Substitutions in a minibinder against a Ruminococcus carrier domain

The target is a carrier domain-containing protein from Ruminococcus sp., and the sequence used may be just one domain of it. The binder has 80 residues in three helices.

Target sequence: MTKETIKARLREMLSEIVEMDVNTIGDDDNFFDDLAFTSITVIQLFVSCQEEYGISMQEDVNLKNEITLNTIADLVLEKIEKQDAAKTDDAPASSAE

Starting binder: SKAAEDLYKMLLFFFKEFKEEIKSKDPEEVIRMAERMLSELADVIEKEKNEGPREIYEEFYEEYKELKELYEEKLKEELQ

The two are predicted to dock like this:
């Protein structure tokens, strides 16, 4: 899973939410200030990310001034990596015998 | 469903953030902010085919409407 793969999926999700050519969105365009997206757009995208990747994004709603494709992709990747790390912490220690 | 529960929790989080943000705003600005949210919710309610998610959007529409009405009353009082 790479940041570029996640950004491609984010554009696909956005294409179902907004009426624009999502390929024209710059990776660092601010969703609110540059693109005039709404809070509902962000909510729908975040819910889609939670369903797609099996992660929780609720505590990051406070980052509204820093919402871009890059920052969302970084957050999604971070959440996926934390989820994967939590699974390995429960693995049996077979080589410690 | 999990999708409807996720939607509810996300809308609730945004609504709580909205309530904190408006505490420092003039009543006229709050009314404009609430009108924007009401318009966006009305649009998504019209388009949503699933009853569960649509009912959740409608619940928050009423919450923002109540806030708008509260601040309309505050603005009216300032004119006195």

The site centers on a target helix bearing S39, I40, V42, I43, Q44, F46, V47 and Q50, with T38 just before it and a loop from S56 to K64 alongside. All structures and effects of substitutions below are inferred from prediction, and none is measured. Each mutant is built on and compared with the template, the best design so far.

1. E5->R reverses a charge on binder helix 1, at a position with no stable target contact. The mutant scores level with the template and is set aside. R5 also makes no lasting contact, so the target probably senses little of this charge.

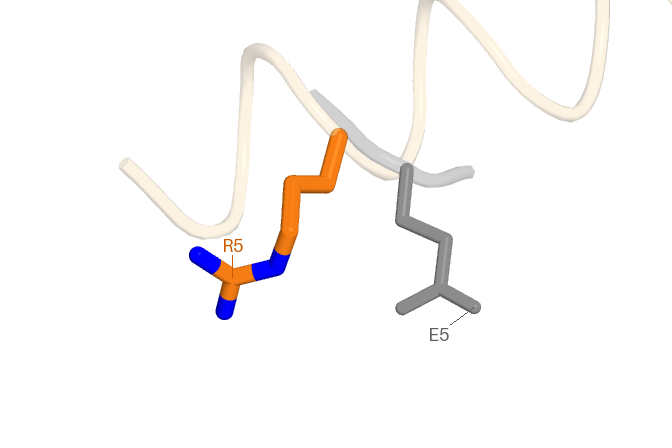
E5->R, with no target residue near enough to draw; close-ups show the old side chain in gray, the new in orange and target residues in blue. Only one of the repeated predictions is pictured each time, with dashes for its possible hydrogen bonds; the text goes by what most predictions agree on, which may be fewer bonds.

2. E40->D shortens an acidic side chain on helix 2 that rests against target T38. The substitution is predicted to improve binding, and the mutant becomes the template. D40 touches the same threonine, so the contacts alone do not explain the gain. A shorter, less flexible carboxylate may sit better at the start of the target helix.

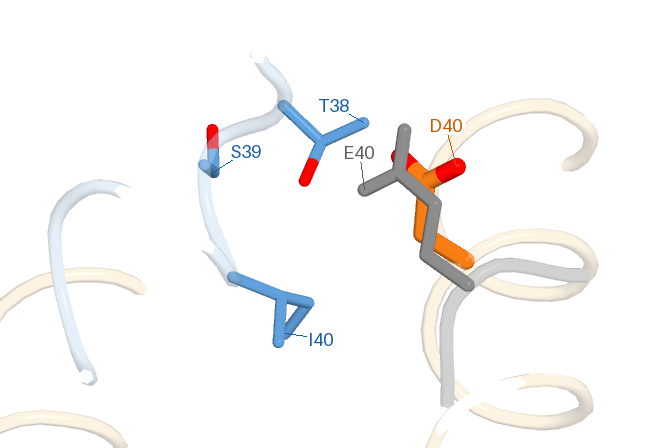
E40->D with target T38, S39 and I40.

3. L7->Y puts an aromatic ring on helix 1, where leucine only grazes target I43 and V47. The calculation has no preference, and L7 stays. Y7 lies against V47 and the binder shifts, bringing its M10 to target V61 and its F13 to target N62. Binder M10 leaves target V47 and binder F14 leaves target L63, so gains and losses may cancel.

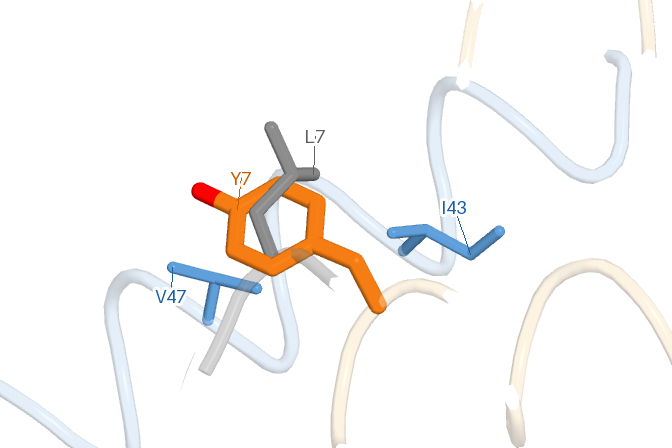
L7->Y with target I43 and V47.

4. A3->K, D6->A, F14->H and L41->M come together. In the template, A3 brushes target V47 and E51, D6 sits near the like charge of E51, F14 contacts target S39, V42, I43, V61 and L63, and L41 rests on target I40. Predicted binding is about unchanged, and none is kept. K3 packs against V47 and E51, and A6 against V47, while H14 retains only S39 and I43, and M41 hardly reaches I40. Better contact early in helix 1 may offset the thinner packing elsewhere.

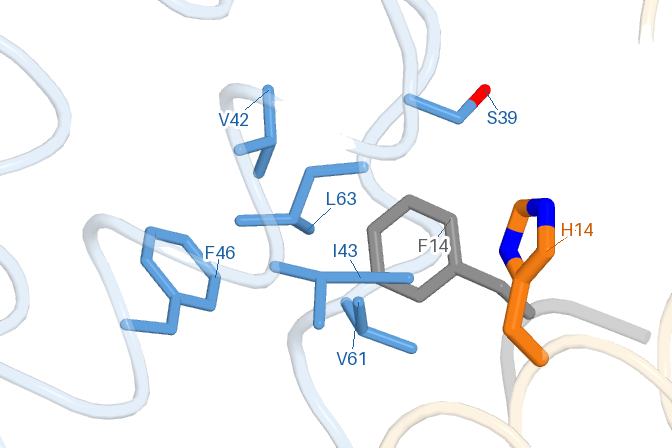
F14->H with target S39, V42, I43, F46, V61 and L63.

5. L7->V, K9->T, M10->S and F14->M all fall on helix 1. L7 lightly touches target I43 and V47, and K9 grazes target Q58. M10 lies against target I43, F46, V47 and Q58, while F14 spans the patch from S39 to L63. This mutant is a far poorer predicted binder and is dropped. The calculation cannot place it on the target with confidence. Shrinking three nonpolar side chains at once plausibly strips the binding face, though no single substitution can be blamed.

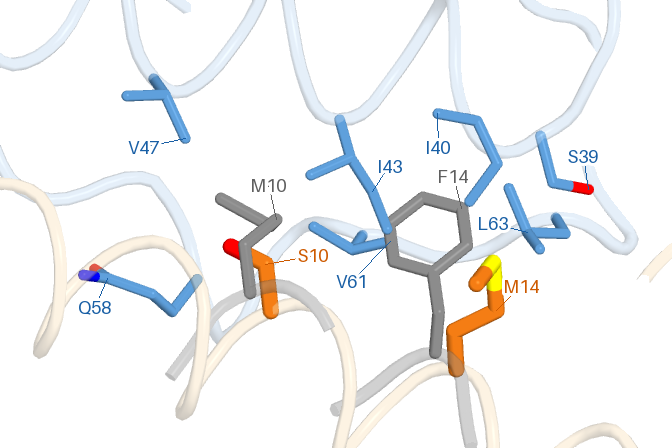
F14->M and M10->S with target S39, I40, I43, V47, Q58, V61 and L63.

6. M10->N exchanges the methionine touching target I43, F46, V47 and Q58 for a small amide. The mutant scores about the same as the template, which stands. N10 keeps I43 and Q58 only, and binder F13 and M37 lose target V61 and S39, respectively. The contacts do not explain this tolerance, but methionine itself appears dispensable here.

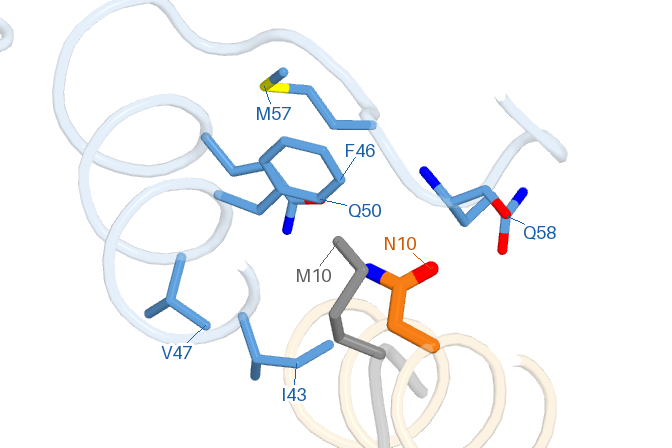
M10->N with target I43, F46, V47, Q50, M57 and Q58.

7. A3->Q lengthens a binder residue that scarcely reaches target V47 and E51. No change in binding is predicted, so A3 stays. Q3 forms a hydrogen bond to E51, which may be worth little at an edge where water competes for both partners.

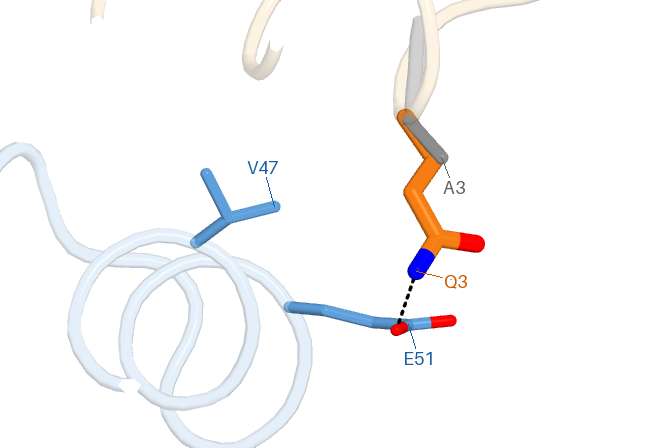
A3->Q with target V47 and E51.

8. A3->T places a branched hydroxyl side chain at the same lightly touching position. It is disfavored by the calculation and discarded. T3 also hydrogen-bonds to target E51, and binder D40 gains a bond to target T38, but binder Y57 loses its bond to target Q44. That loss, or threonine's lower helix propensity than alanine and glutamine, may account for the decline.

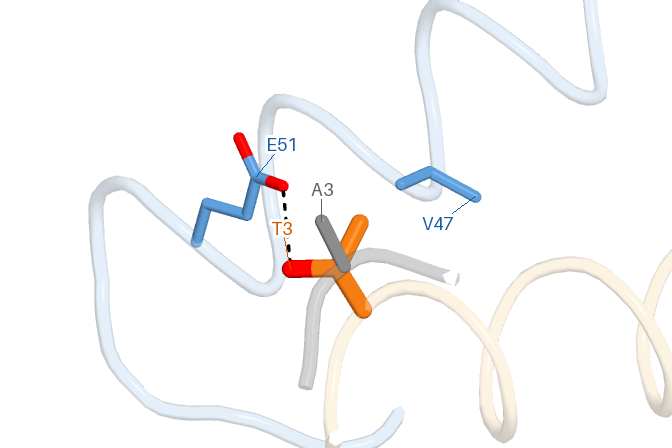
A3->T with target V47 and E51.

9. F13->S removes a helix 1 ring that leans on target V61. The mutant is expected to be a stronger binder and becomes the template, with D40 carried along. S13 only skims V61, but its neighbors rearrange. Binder M10 moves from target V47 to V61, binder M37 moves from target S39 to T38, and binder D6 leaves target E51 for Q58. The ring may have kept helix 1 from settling against the loop.

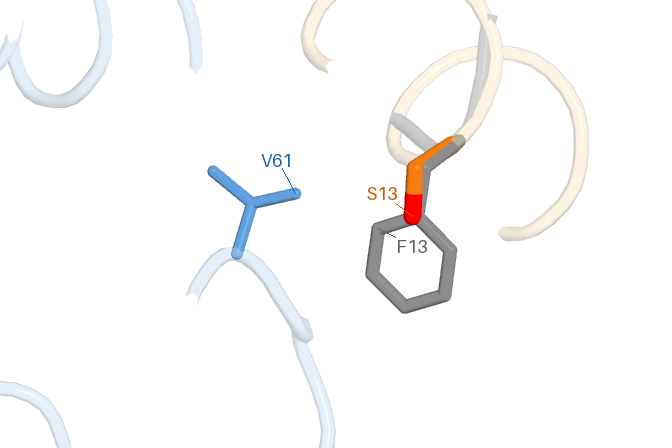
F13->S with target V61, the old binder overlaid on the new pose.

10. E17->Q neutralizes a helix 1 residue that touches target L63 and hydrogen-bonds to its backbone. The two designs score alike, and the template is retained. Q17 bonds to the backbone of both V61 and L63, and it and binder F14 now touch target N62. An amide can both donate and accept hydrogen bonds, which suits exposed backbone, yet the extra bond brings no clear predicted gain.

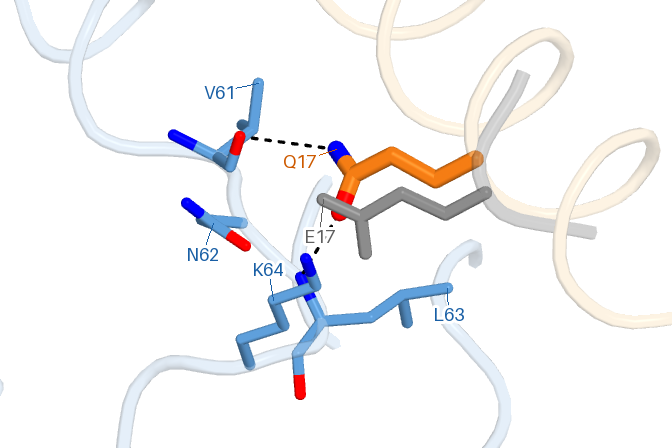
E17->Q with target V61, N62, L63 and K64.

11. E17->R puts a long cation in place of the glutamate bonded to target L63. This is predicted to impair binding and is not kept. R17 touches target V61, N62 and L63 but bonds only to the V61 backbone. Binder M10 and M37 slip back to target V47 and S39. Unlike glutamate and glutamine, the arginine side chain cannot accept a hydrogen bond, which may cost it the L63 anchor.

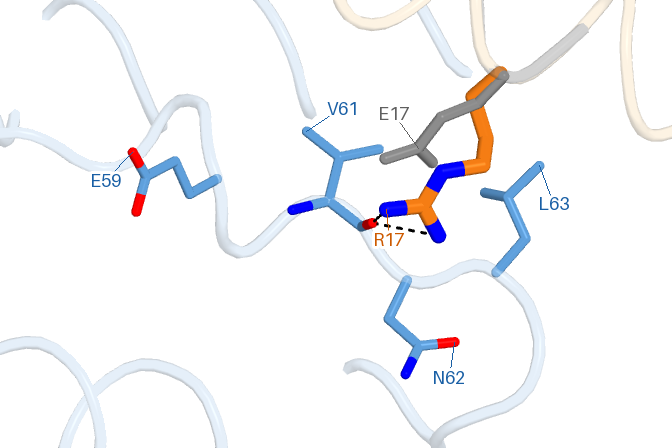
E17->R with target E59, V61, N62 and L63, the old binder overlaid on the new pose.

12. L7->F, L11->V, E21->P and L41->K are combined. L7 grazes target I43 and V47, L11 packs against target I43, E21 has no regular partner, and L41 covers target I40. The mutant scores far below the template and is dropped. No reliable binding arrangement emerges. Proline may disrupt helix 1, valine shortens the reach to I43, and lysine puts charge against I40, but their effects cannot be separated.

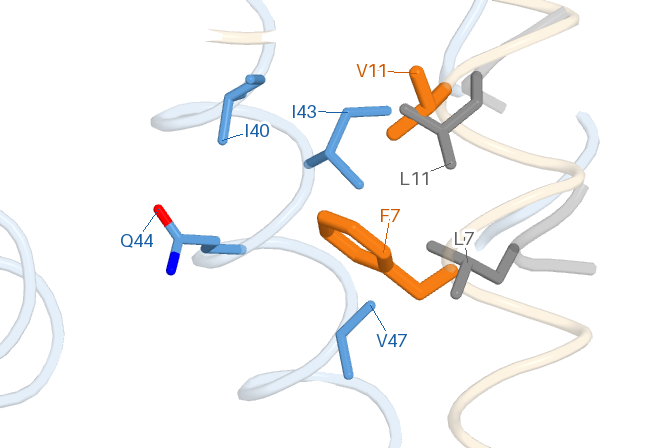
L7->F and L11->V with target I40, I43, Q44 and V47.

13. E78->N alters the end of helix 3, which makes no persistent target contact at this position. The calculation is indifferent, and E78 stays. N78 likewise finds no partner, probably being too far from the site to matter.

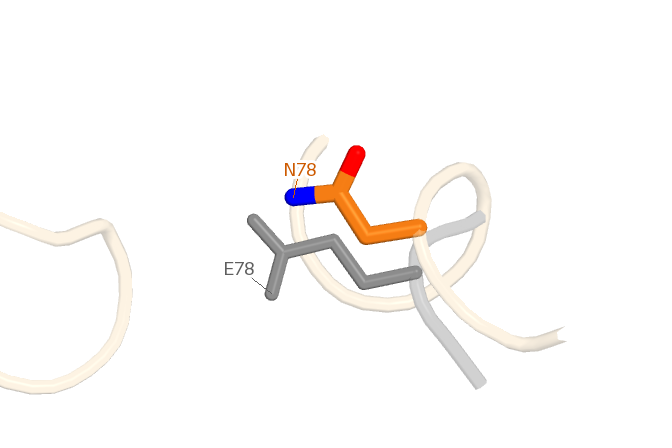
E78->N, with no target residue near enough to draw.

14. D40->N removes the charge from the binder aspartate, which in this template hydrogen-bonds to target T38 and touches target I40. The result is a poorer predicted binder, so D40 remains. N40 keeps all these contacts, which points to the charge, since a helix's N-terminal end generally favors anions. With glutamate also scoring below aspartate, both charge and length seem to count.

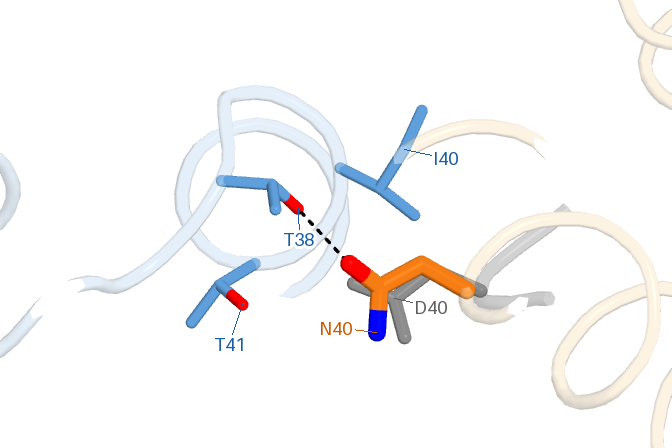
D40->N with target T38, I40 and T41.

15. L7->A trims the binder leucine at the fringe of target I43 and V47. Binding is expected to be weaker, and the mutant is rejected. A7 has no stable target contact, and binder D6 loses target Q58. Since tyrosine is tolerated, some bulk here may help seat helix 1.

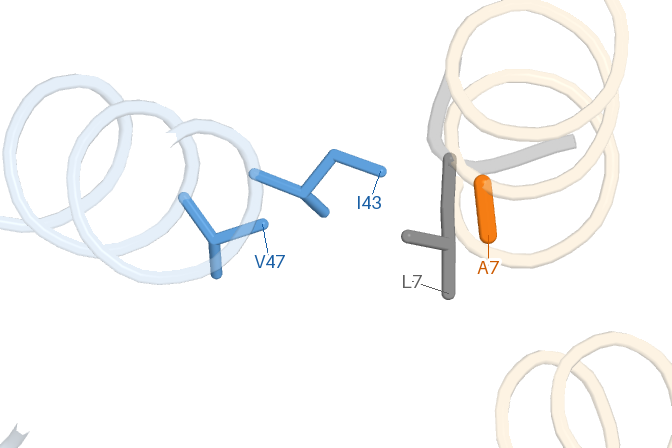
L7->A with target I43 and V47.

16. D6->H replaces the binder aspartate that now hydrogen-bonds to target S56 and touches Q58. The calculation disfavors it, leaving the template in place. H6 bonds to target E51 instead. Binder M10 trades target V61 for V47, binder M37 trades target T38 for S39, and binder F14 loses S39. A new salt bridge from binder E21 to target K64 does not compensate, perhaps because helix 1 is drawn back toward its earlier seating.

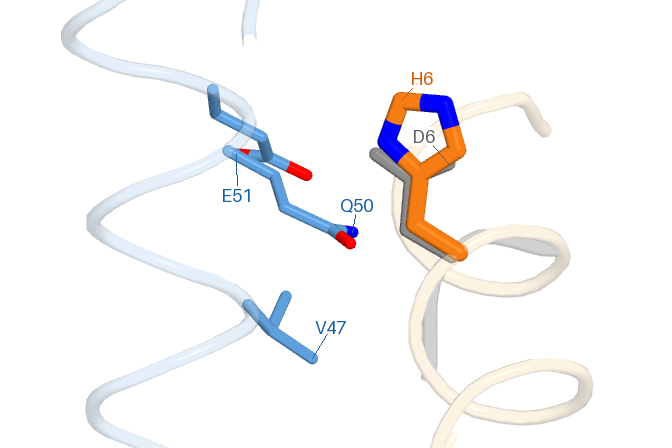
D6->H with target V47, Q50 and E51, the old binder overlaid on the new pose.

17. D6->E, E17->Q, M37->H and Y57->W span all three helices. Beforehand, D6 bonds to target S56 and touches Q58, E17 bonds to the target L63 backbone, M37 rests on target T38 and I40, and Y57 just brushes target I43 and V47. The mutant scores above the template, and all four are kept. E6 hydrogen-bonds to target Q50, Q17 bonds to the V61 and L63 backbone, H37 retains T38 and I40, and the larger ring of W57 packs against I43 and Q44. E17->Q alone is neutral, so the gain probably needs at least one of the others.

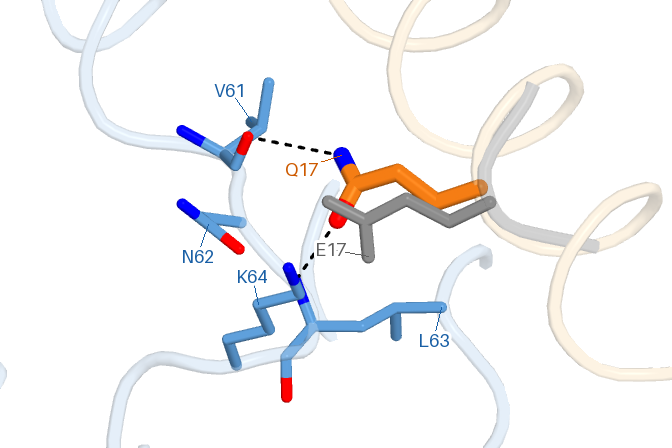
E17->Q with target V61, N62, L63 and K64.

The best design overall is mutant 17, carrying D6->E, F13->S, E17->Q, M37->H, E40->D and Y57->W. Its interface is modelled with confidence, and it is a far better predicted binder than the starting design.

Final binder: SKAAEELYKMLLSFFKQFKEEIKSKDPEEVIRMAERHLSDLADVIEKEKNEGPREIWEEFYEEYKELKELYEEKLKEELQ

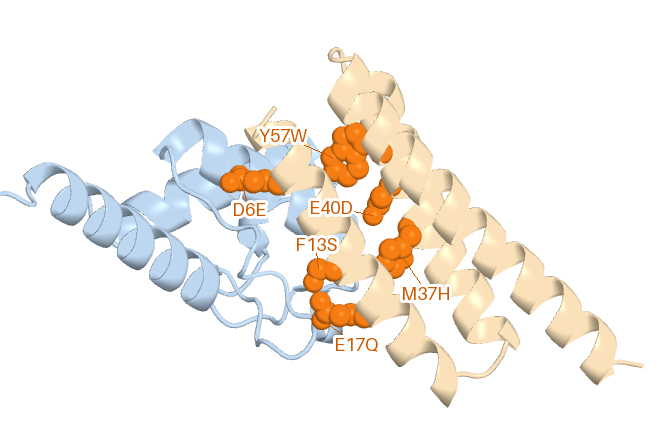
The final complex, with the target pale blue, the binder pale orange and side chains that differ from the start as orange spheres.

The predictions favor a nonpolar center with polar edges. Binder M10, L11, F14 and W57 surround target I43, while binder L41 covers target I40. F14 reaches the most target residues, though histidine there is tolerated in one combination, as is asparagine alone at position 10. Position 7 prefers the bulk of leucine or tyrosine to alanine.

Along the target loop, the calculation favors a small serine over phenylalanine at binder position 13, where it finally bonds to the V61 backbone. Position 17 suits glutamate or glutamine, both able to bond to the L63 backbone. Beside target T38, binder position 40 does best with a short acid. E6, H37 and W57 are supported only as part of a group.

The predictions argue against T3, H6, A7, R17 and N40 in the binder, and against changing several of its nonpolar contact residues to smaller or polar ones at once. An added hydrogen bond to target E51 brings no predicted benefit, nor do the substitutions at binder positions 5 and 78, away from the site.